Side-chain replacements in a nanobody against a bacterial phosphoketolase

The target was a bacterial xylulose-5-phosphate/fructose-6-phosphate phosphoketolase.

Target sequence: MAREGYKVIDWASNDHGQEPDVVFAAAGTEPNLEALAGISILHKAFPDIKIRFINVVDILKLRSPKVDPRGLSDEEFNKLFTTDKPVIFGFHGYEDMIRDLFFNRANHNVYVHGYRENGDITTPFDMRVLSEMDRFHIAKDAAQAVLGDKAAEFAKEMDDKVAYHTAYIRENGDDIPEVQNWQWENIN

Starting nanobody, numbered sequentially along the chain: QVQLQESGGGLVEAGGSLRLSCLGSGLTDSLSSVGWFRQAPGKEREFVASIRISNGITNYADSVKGRFTISRDNAKNTVYLQMSSLKPEDTAVYYCAGMYKRRGAVWGQGTQVTVSS

The predicted pose of the binder on its target:
Amino acid sequence: MAREGYKVIDWASNDHGQEPDVVFAAAGTEPNLEALAGISILHKAFPDIKIRFINVVDILKLRSPKVDPRGLSDEEFNKLFTTDKPVIFGFHGYEDMIRDLFFNRANHNVYVHGYRENGDITTPFDMRVLSEMDRFHIAKDAAQAVLGDKAAEFAKEMDDKVAYHTAYIRENGDDIPEVQNWQWENIN
Amino acid sequence: QVQLQESGGGLVEAGGSLRLSCLGSGLTDSLSSVGWFRQAPGKEREFVASIRISNGITNYADSVKGRFTISRDNAKNTVYLQMSSLKPEDTAVYYCAGMYKRRGAVWGQGTQVTVSS
């Protein structure tokens, strides 16, 4: 019996069985949290964007069957990630692993946000911001990928959120209250 | 922006060999991997081979393993595909592609390989 190694998260998706406009995928606890928060931000700003969210439990199961016989067929992979829609992929590991997963598939429109060494100790959310895997960078990438220039004002808002966070940490030594107090709101 | 230029395509008899070249120019530091894809008439484009820039790890489609070799000249921004034991089924337009570290891919314009029986 083979486990799939992923789960489409219906309660955080609003594509309703249709082809999505954007796919969020995340592997690991913090990437999943930031993806959920980014989805919430994106949906609040652009409620008509169709979103699919995928929790990836086992990255290796996404490999091509040519590398691992238990991997997803191209048909299954394309049904999950589409052939051309933006995929925002958060991964608490080396980004090249995710890029390799997609490079030999049809869809190369993937935005990978992964681990980067950041030097000195800082707050938990700031570690994500320095790696650009935080909710604001993720929401910005998704909006720009789907809407192009129509996302310009939203992109600036996300940049302002990051700048505010950076200033807040410098002054207070702690993450912004918006991040600390964040809770999921239903989007479907 | 990155630009990729393929060369080395042509007509070859079954069992023969060709070497394709992919010359990169522009901001090639922005790429994580370079690879070759091919598209036969009426078929979807398919992966052939890739090489990761940072460490040279290669990947091959099963249909070409043992016959094709991808390699990179570190100094010349050039990636090669050495093709041997060519079959009529290898007939296609071959594209060089680069995977960006950040997002997306860049494509060359393609070079025709025709394998006659």

All structures and binding effects described here were predicted by computation, and none was measured.

The first variant, R103->H in CDR3, was predicted to bind better than the starting nanobody. Arginine had hydrogen-bonded to the target's Y111 and packed against it, and histidine did both as well. A compact ring may suit an aromatic neighbor better than a long, flexible cation does, but the contacts did not explain the gain. This variant became the working design.

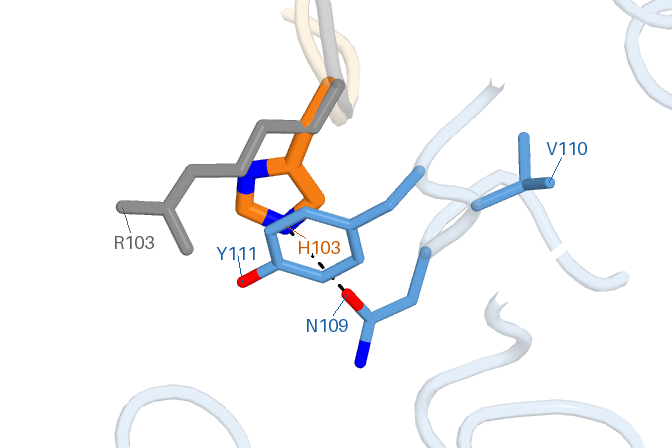
R103->H beside target N109, V110 and Y111, with the old side chain gray, the new one orange and the target's residues blue. The close-ups each come from a single predicted structure, whose polar contacts are dashed; the text counts only contacts that most of the models share.

The pair S33->N/N59->W, in CDR1 and CDR2, was expected to enhance affinity. Asparagine kept serine's packing on target F103 and added a hydrogen bond to D100. The old N59 had only grazed target V67, whereas tryptophan lay against D100 and N104. Elsewhere, binder S50 gained a hydrogen bond to target N104 and binder M99 reached V110, although binder G104 lost its backbone bond to H108. The extra polar contact and the broad ring could each have helped, and both were carried forward.

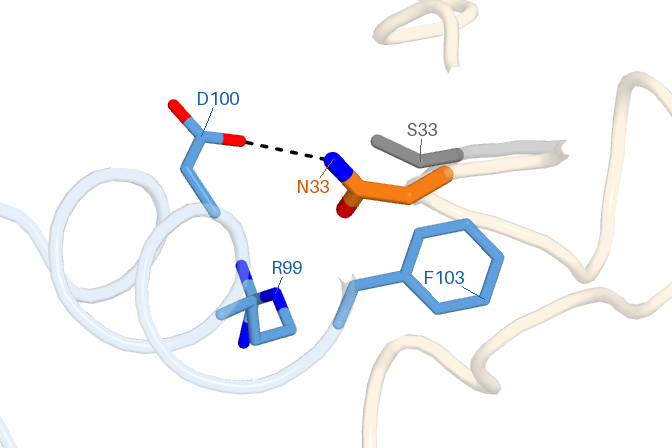
S33->N with target R99, D100 and F103.

With S32->Y in CDR1, the nanobody was expected to be a much weaker binder. Serine had hydrogen-bonded to target R99. Tyrosine packed against D96, R99 and F103 and bonded to D100, but the pose shifted. Despite new packing by binder F37 and W59, the hydrogen bonds from N33 to target D100 and from S50 to target N104 disappeared, as did F37's contact with target F103. In this setting, the ring's gains apparently did not repay those losses, and S32 stayed.

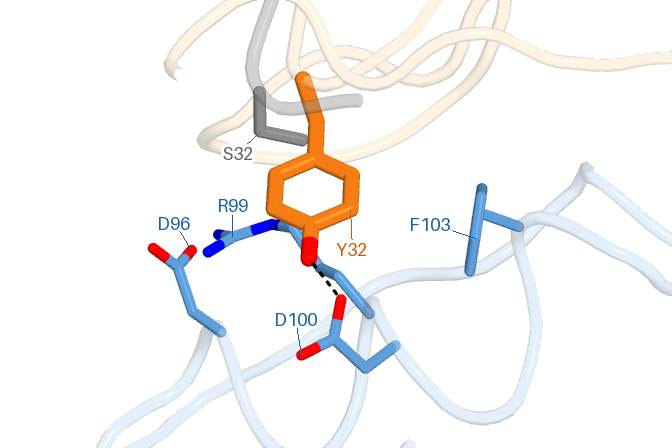
S32->Y with target D96, R99, D100 and F103.

The variant T28->P/H103->G was predicted to bind worse. Neither residue at binder position 28 made steady contact with the target. In the working design, H103 hydrogen-bonded to target N109 and Y111 and packed on V110 and Y111, while glycine hardly reached them. Binder G104 recovered its backbone bond to target H108, but W59 lost contact with N104. Removing the histidine may have been costly here, though proline could also have altered CDR1. Neither replacement was kept.

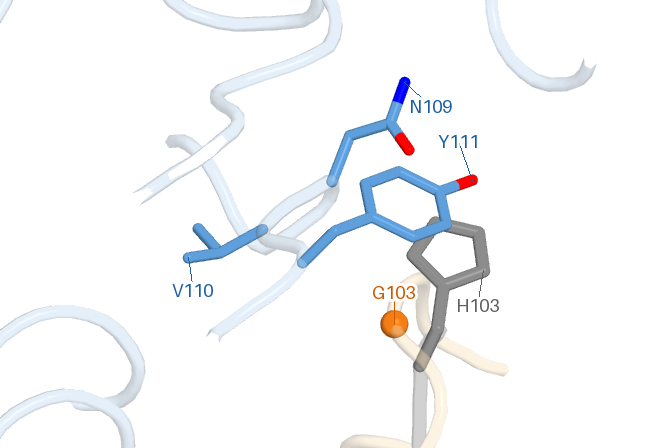
H103->G with target N109, V110 and Y111.

Combining T28->I/N33->S/W59->N/H103->R was expected to reduce affinity sharply. No reliable pose emerged, so the new contacts were unknown. The variant amounted to the starting nanobody with I28, and it gave up the side chains that had engaged target D100, N104 and the N109 to Y111 stretch. It was set aside.

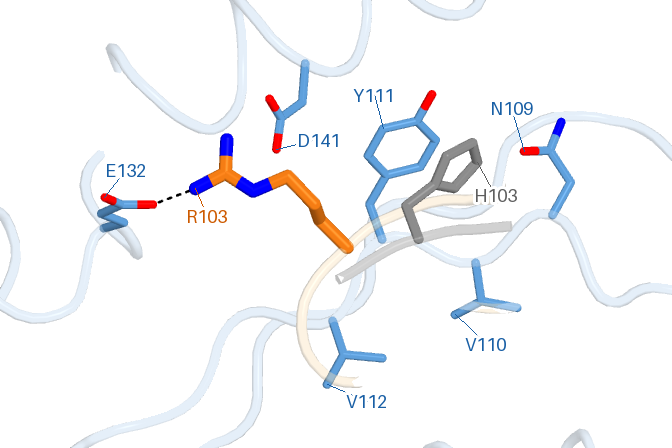
H103->R with target N109, V110, Y111, V112, E132 and D141.

Next came R52->L/S54->D in CDR2 together with Y100->I/R102->E in CDR3, a variant predicted to bind far worse. Leucine still packed on target D96 but could not replace arginine's salt bridge to D100. Aspartate put a negative charge near D96, which serine had only brushed. The two CDR3 positions touched the target lightly both before and after. Some contacts formed elsewhere, while binder S50 and W59 lost their hold on target N104. Removing a positive charge and adding a negative one beside an acidic helix was a plausible cause, and the working design stood.

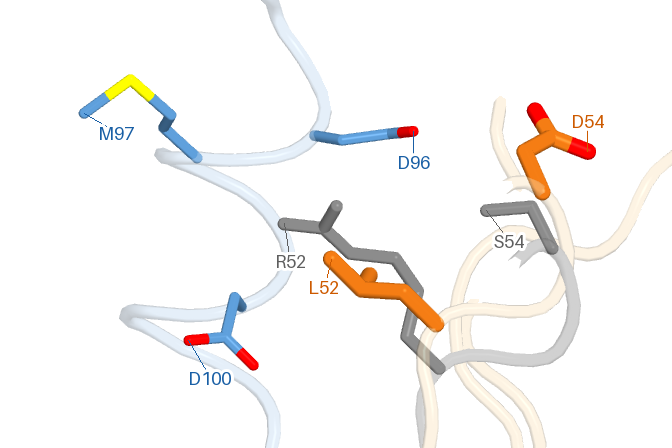
R52->L/S54->D with target D96, M97 and D100.

The variant S32->Y/I51->Y/I53->L/H103->G was expected to be a stronger binder. Y32 again traded serine's bond to target R99 for packing on D96, R99 and F103 and a bond to D100, while G103 again gave up histidine's contacts. CDR2 positions 51 and 53 had no steady target contact before or after. The pose shifted, with binder N33 now bonding to target H108 instead of D100, and framework F37 and F47 reaching target A106 and R105. As before, F37 left target F103 and S50 lost its bond to N104.

Both Y32 and G103 had appeared in variants predicted to bind worse, so their value seemed to depend on context. Perhaps glycine or the CDR2 replacements let the nanobody settle around the tyrosine, but no variant separated these possibilities. All four entered the working design.

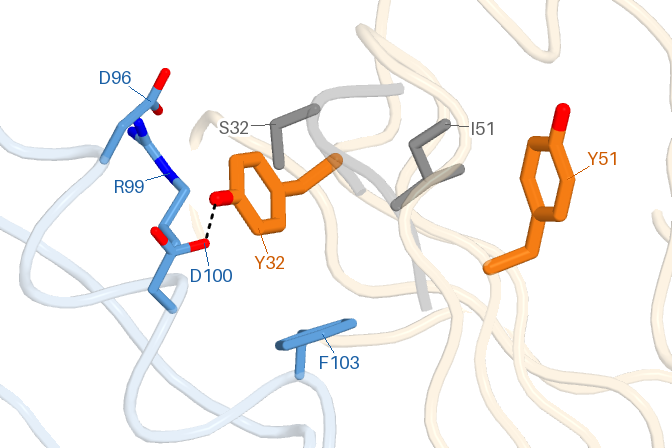
S32->Y/I51->Y with target D96, R99, D100 and F103.

A large reduction in affinity was expected for N33->G/K101->G, and the complex could not be modelled with confidence. N33 had packed on target F103 and bonded to H108, which requires a side chain. K101 in CDR3 had bonded to target R99 through its backbone. Glycine could in principle keep that bond, but might loosen the loop presenting it. Both replacements were dropped.

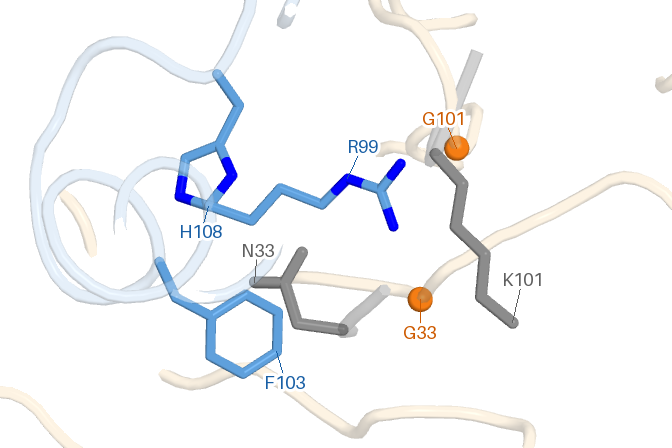
N33->G/K101->G with target R99, F103 and H108.

The variant R52->K/G103->R was predicted to bind worse. Lysine preserved the salt bridge to target D100 and the packing on F103, and arginine, like glycine, only skimmed target V110 and Y111. Binder R102 even gained a salt bridge to target E95. The contacts did not account for the decline, and R52 and G103 were retained.

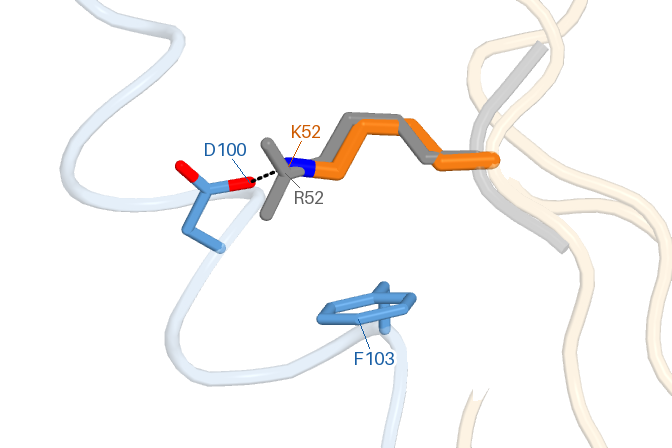
R52->K with target D100 and F103.

Restoring starting residues through Y32->S/N33->S/W59->N/G103->R was expected to give a much weaker binder. S32 lost tyrosine's packing and its bond to target D100, and S33 lost the bond to H108. W59 had covered target S64, K66, V67, F103 and N104, whereas asparagine only brushed R63 and D100. In a shifted pose, binder R103 bonded to target N109 and Y111 and S54 to D96. These gains apparently could not offset the loss of aromatic surface, and the variant was not kept.

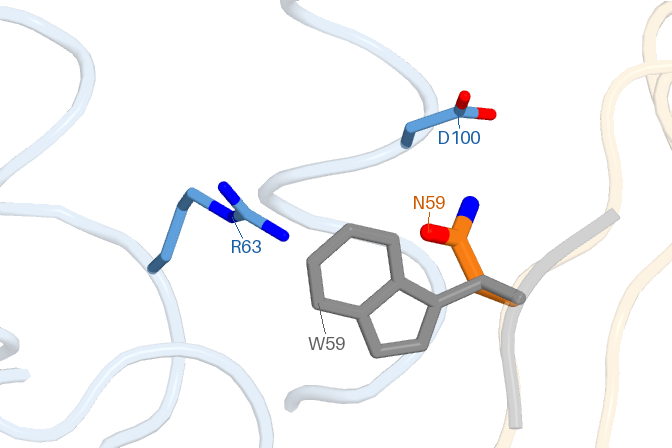
W59->N with target R63 and D100, the old binder laid onto the new pose.

The pair W59->N/A105->T was predicted to bind far worse and yielded no dependable pose. Asparagine was probably too small to span tryptophan's patch, while branched threonine may have crowded target H108, against which CDR3's A105 had packed. Either could have been responsible, and both were discarded.

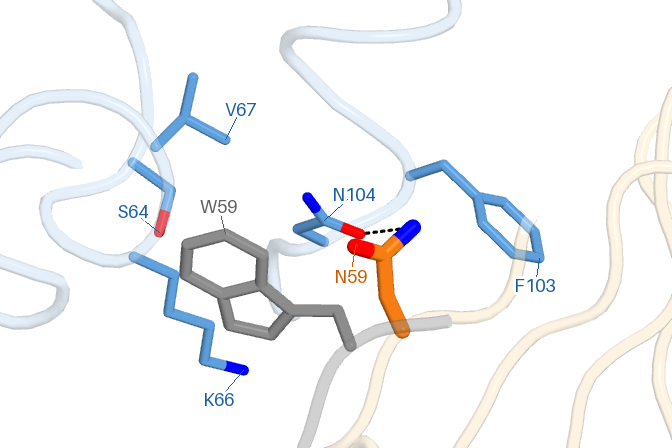
W59->N with target S64, K66, V67, F103 and N104.

Reworking CDR3 with Y100->Q/R102->K/G104->D/A105->V was expected to reduce affinity greatly, and the nanobody's placement was uncertain. Binder Y100 and R102 had made only glancing contact, but G104 had shared a backbone hydrogen bond with target V110, and A105 had rested on H108. Larger side chains may have obstructed that close approach. The working design was unchanged.

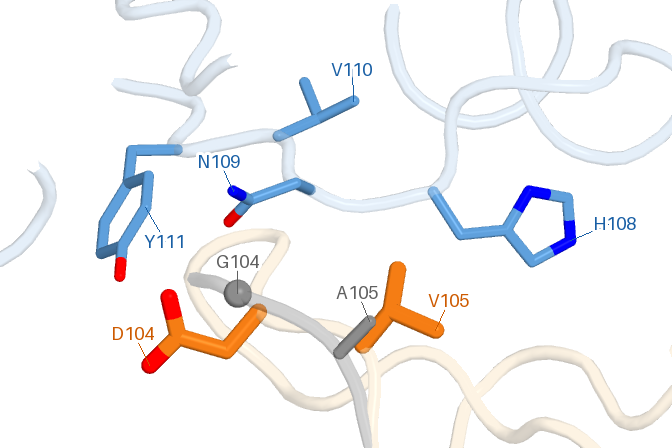
G104->D/A105->V with target H108, N109, V110 and Y111, the variant laid onto the earlier design's pose.

For N33->L/S50->W/W59->Y/G103->E, the prediction was again much worse binding, without a trustworthy pose. Leucine could not make N33's hydrogen bond to target H108. S50 in CDR2 had packed on target F103 and bonded to its backbone, a spot probably too tight for tryptophan. Tyrosine offered a smaller ring than W59, and glutamate added charge where G103 had made little contact. None was adopted.

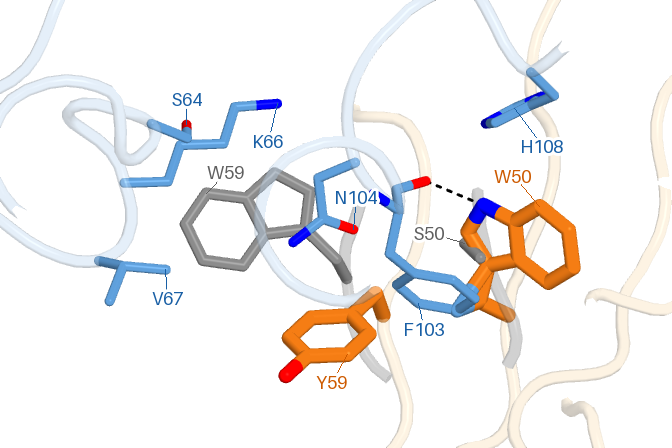
W59->Y/S50->W with target S64, K66, V67, F103, N104 and H108.

The variant I57->W/M99->I/K101->Q/G103->Y was expected to be a far weaker binder and could not be placed reliably. CDR3's M99 had fitted among target R99, F102, F103 and H108, where shorter, branched isoleucine might fit poorly. K101's bond to target R99 had used only its backbone, and binder positions 57 and 103 received bulky rings where contact had been slight. The cause remained unresolved, and the working design stayed.

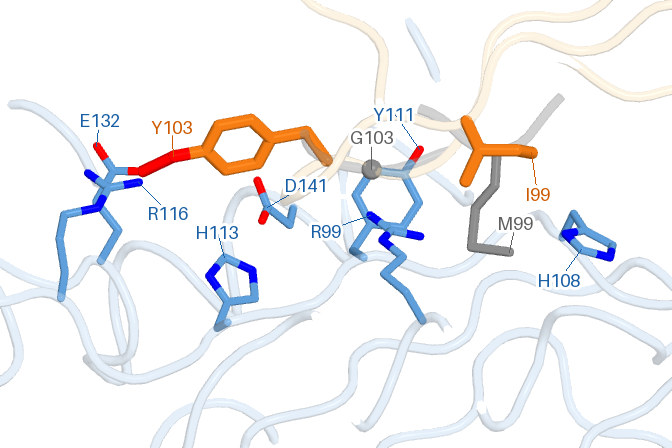
M99->I/G103->Y with target R99, H108, Y111, H113, R116, E132 and D141.

With Y32->V/G103->Y, binding was predicted to be much worse, and no convincing pose was found. Valine lacked both tyrosine's reach across target D96, R99 and F103 and its hydroxyl for bonding to D100. The new ring in CDR3 may also have interfered near target V110 and Y111. Neither was carried forward.

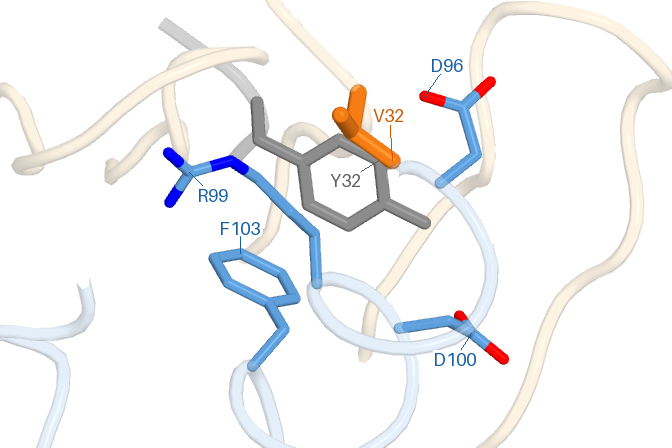
Y32->V with target D96, R99, D100 and F103.

The best design overall was therefore the seventh variant, differing from the start by S32->Y/S33->N/I51->Y/I53->L/N59->W/R103->G. It was predicted to bind far better than the starting nanobody, with a confidently modelled interface.

Final sequence: QVQLQESGGGLVEAGGSLRLSCLGSGLTDSLYNVGWFRQAPGKEREFVASYRLSNGITWYADSVKGRFTISRDNAKNTVYLQMSSLKPEDTAVYYCAGMYKRGGAVWGQGTQVTVSS

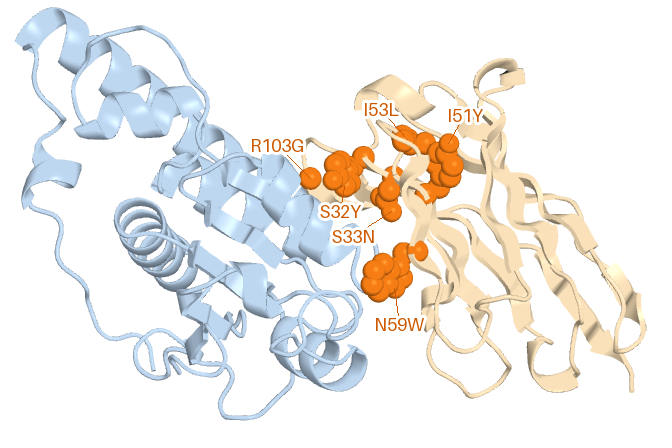
The whole final complex, with the target pale blue, the binder pale orange and side chains that differ from the start as orange spheres.

The predictions favored a binder that surrounded target F103, using Y32, N33, S50, R52, W59 and M99. On the acidic helix, they favored a positive side chain at binder position 52 to pair with target D100, along with tyrosine at 32, though only in the company of Y51, L53 and G103. They also favored a broad tryptophan at 59 reaching the target's S64 to V67 loop. Around target H108 and V110, the preferred arrangement was a hydrogen-bonding N33, a flexible hydrophobic M99 and small residues at binder positions 103 to 105, supported by framework F37 and F47 against the N104 to H108 loop.

The predictions argued against negative charge near target D96, smaller side chains at binder position 59, and added bulk at 50, 104 or 105. Since these replacements came in groups, they were cautions about combinations more than rules for single residues.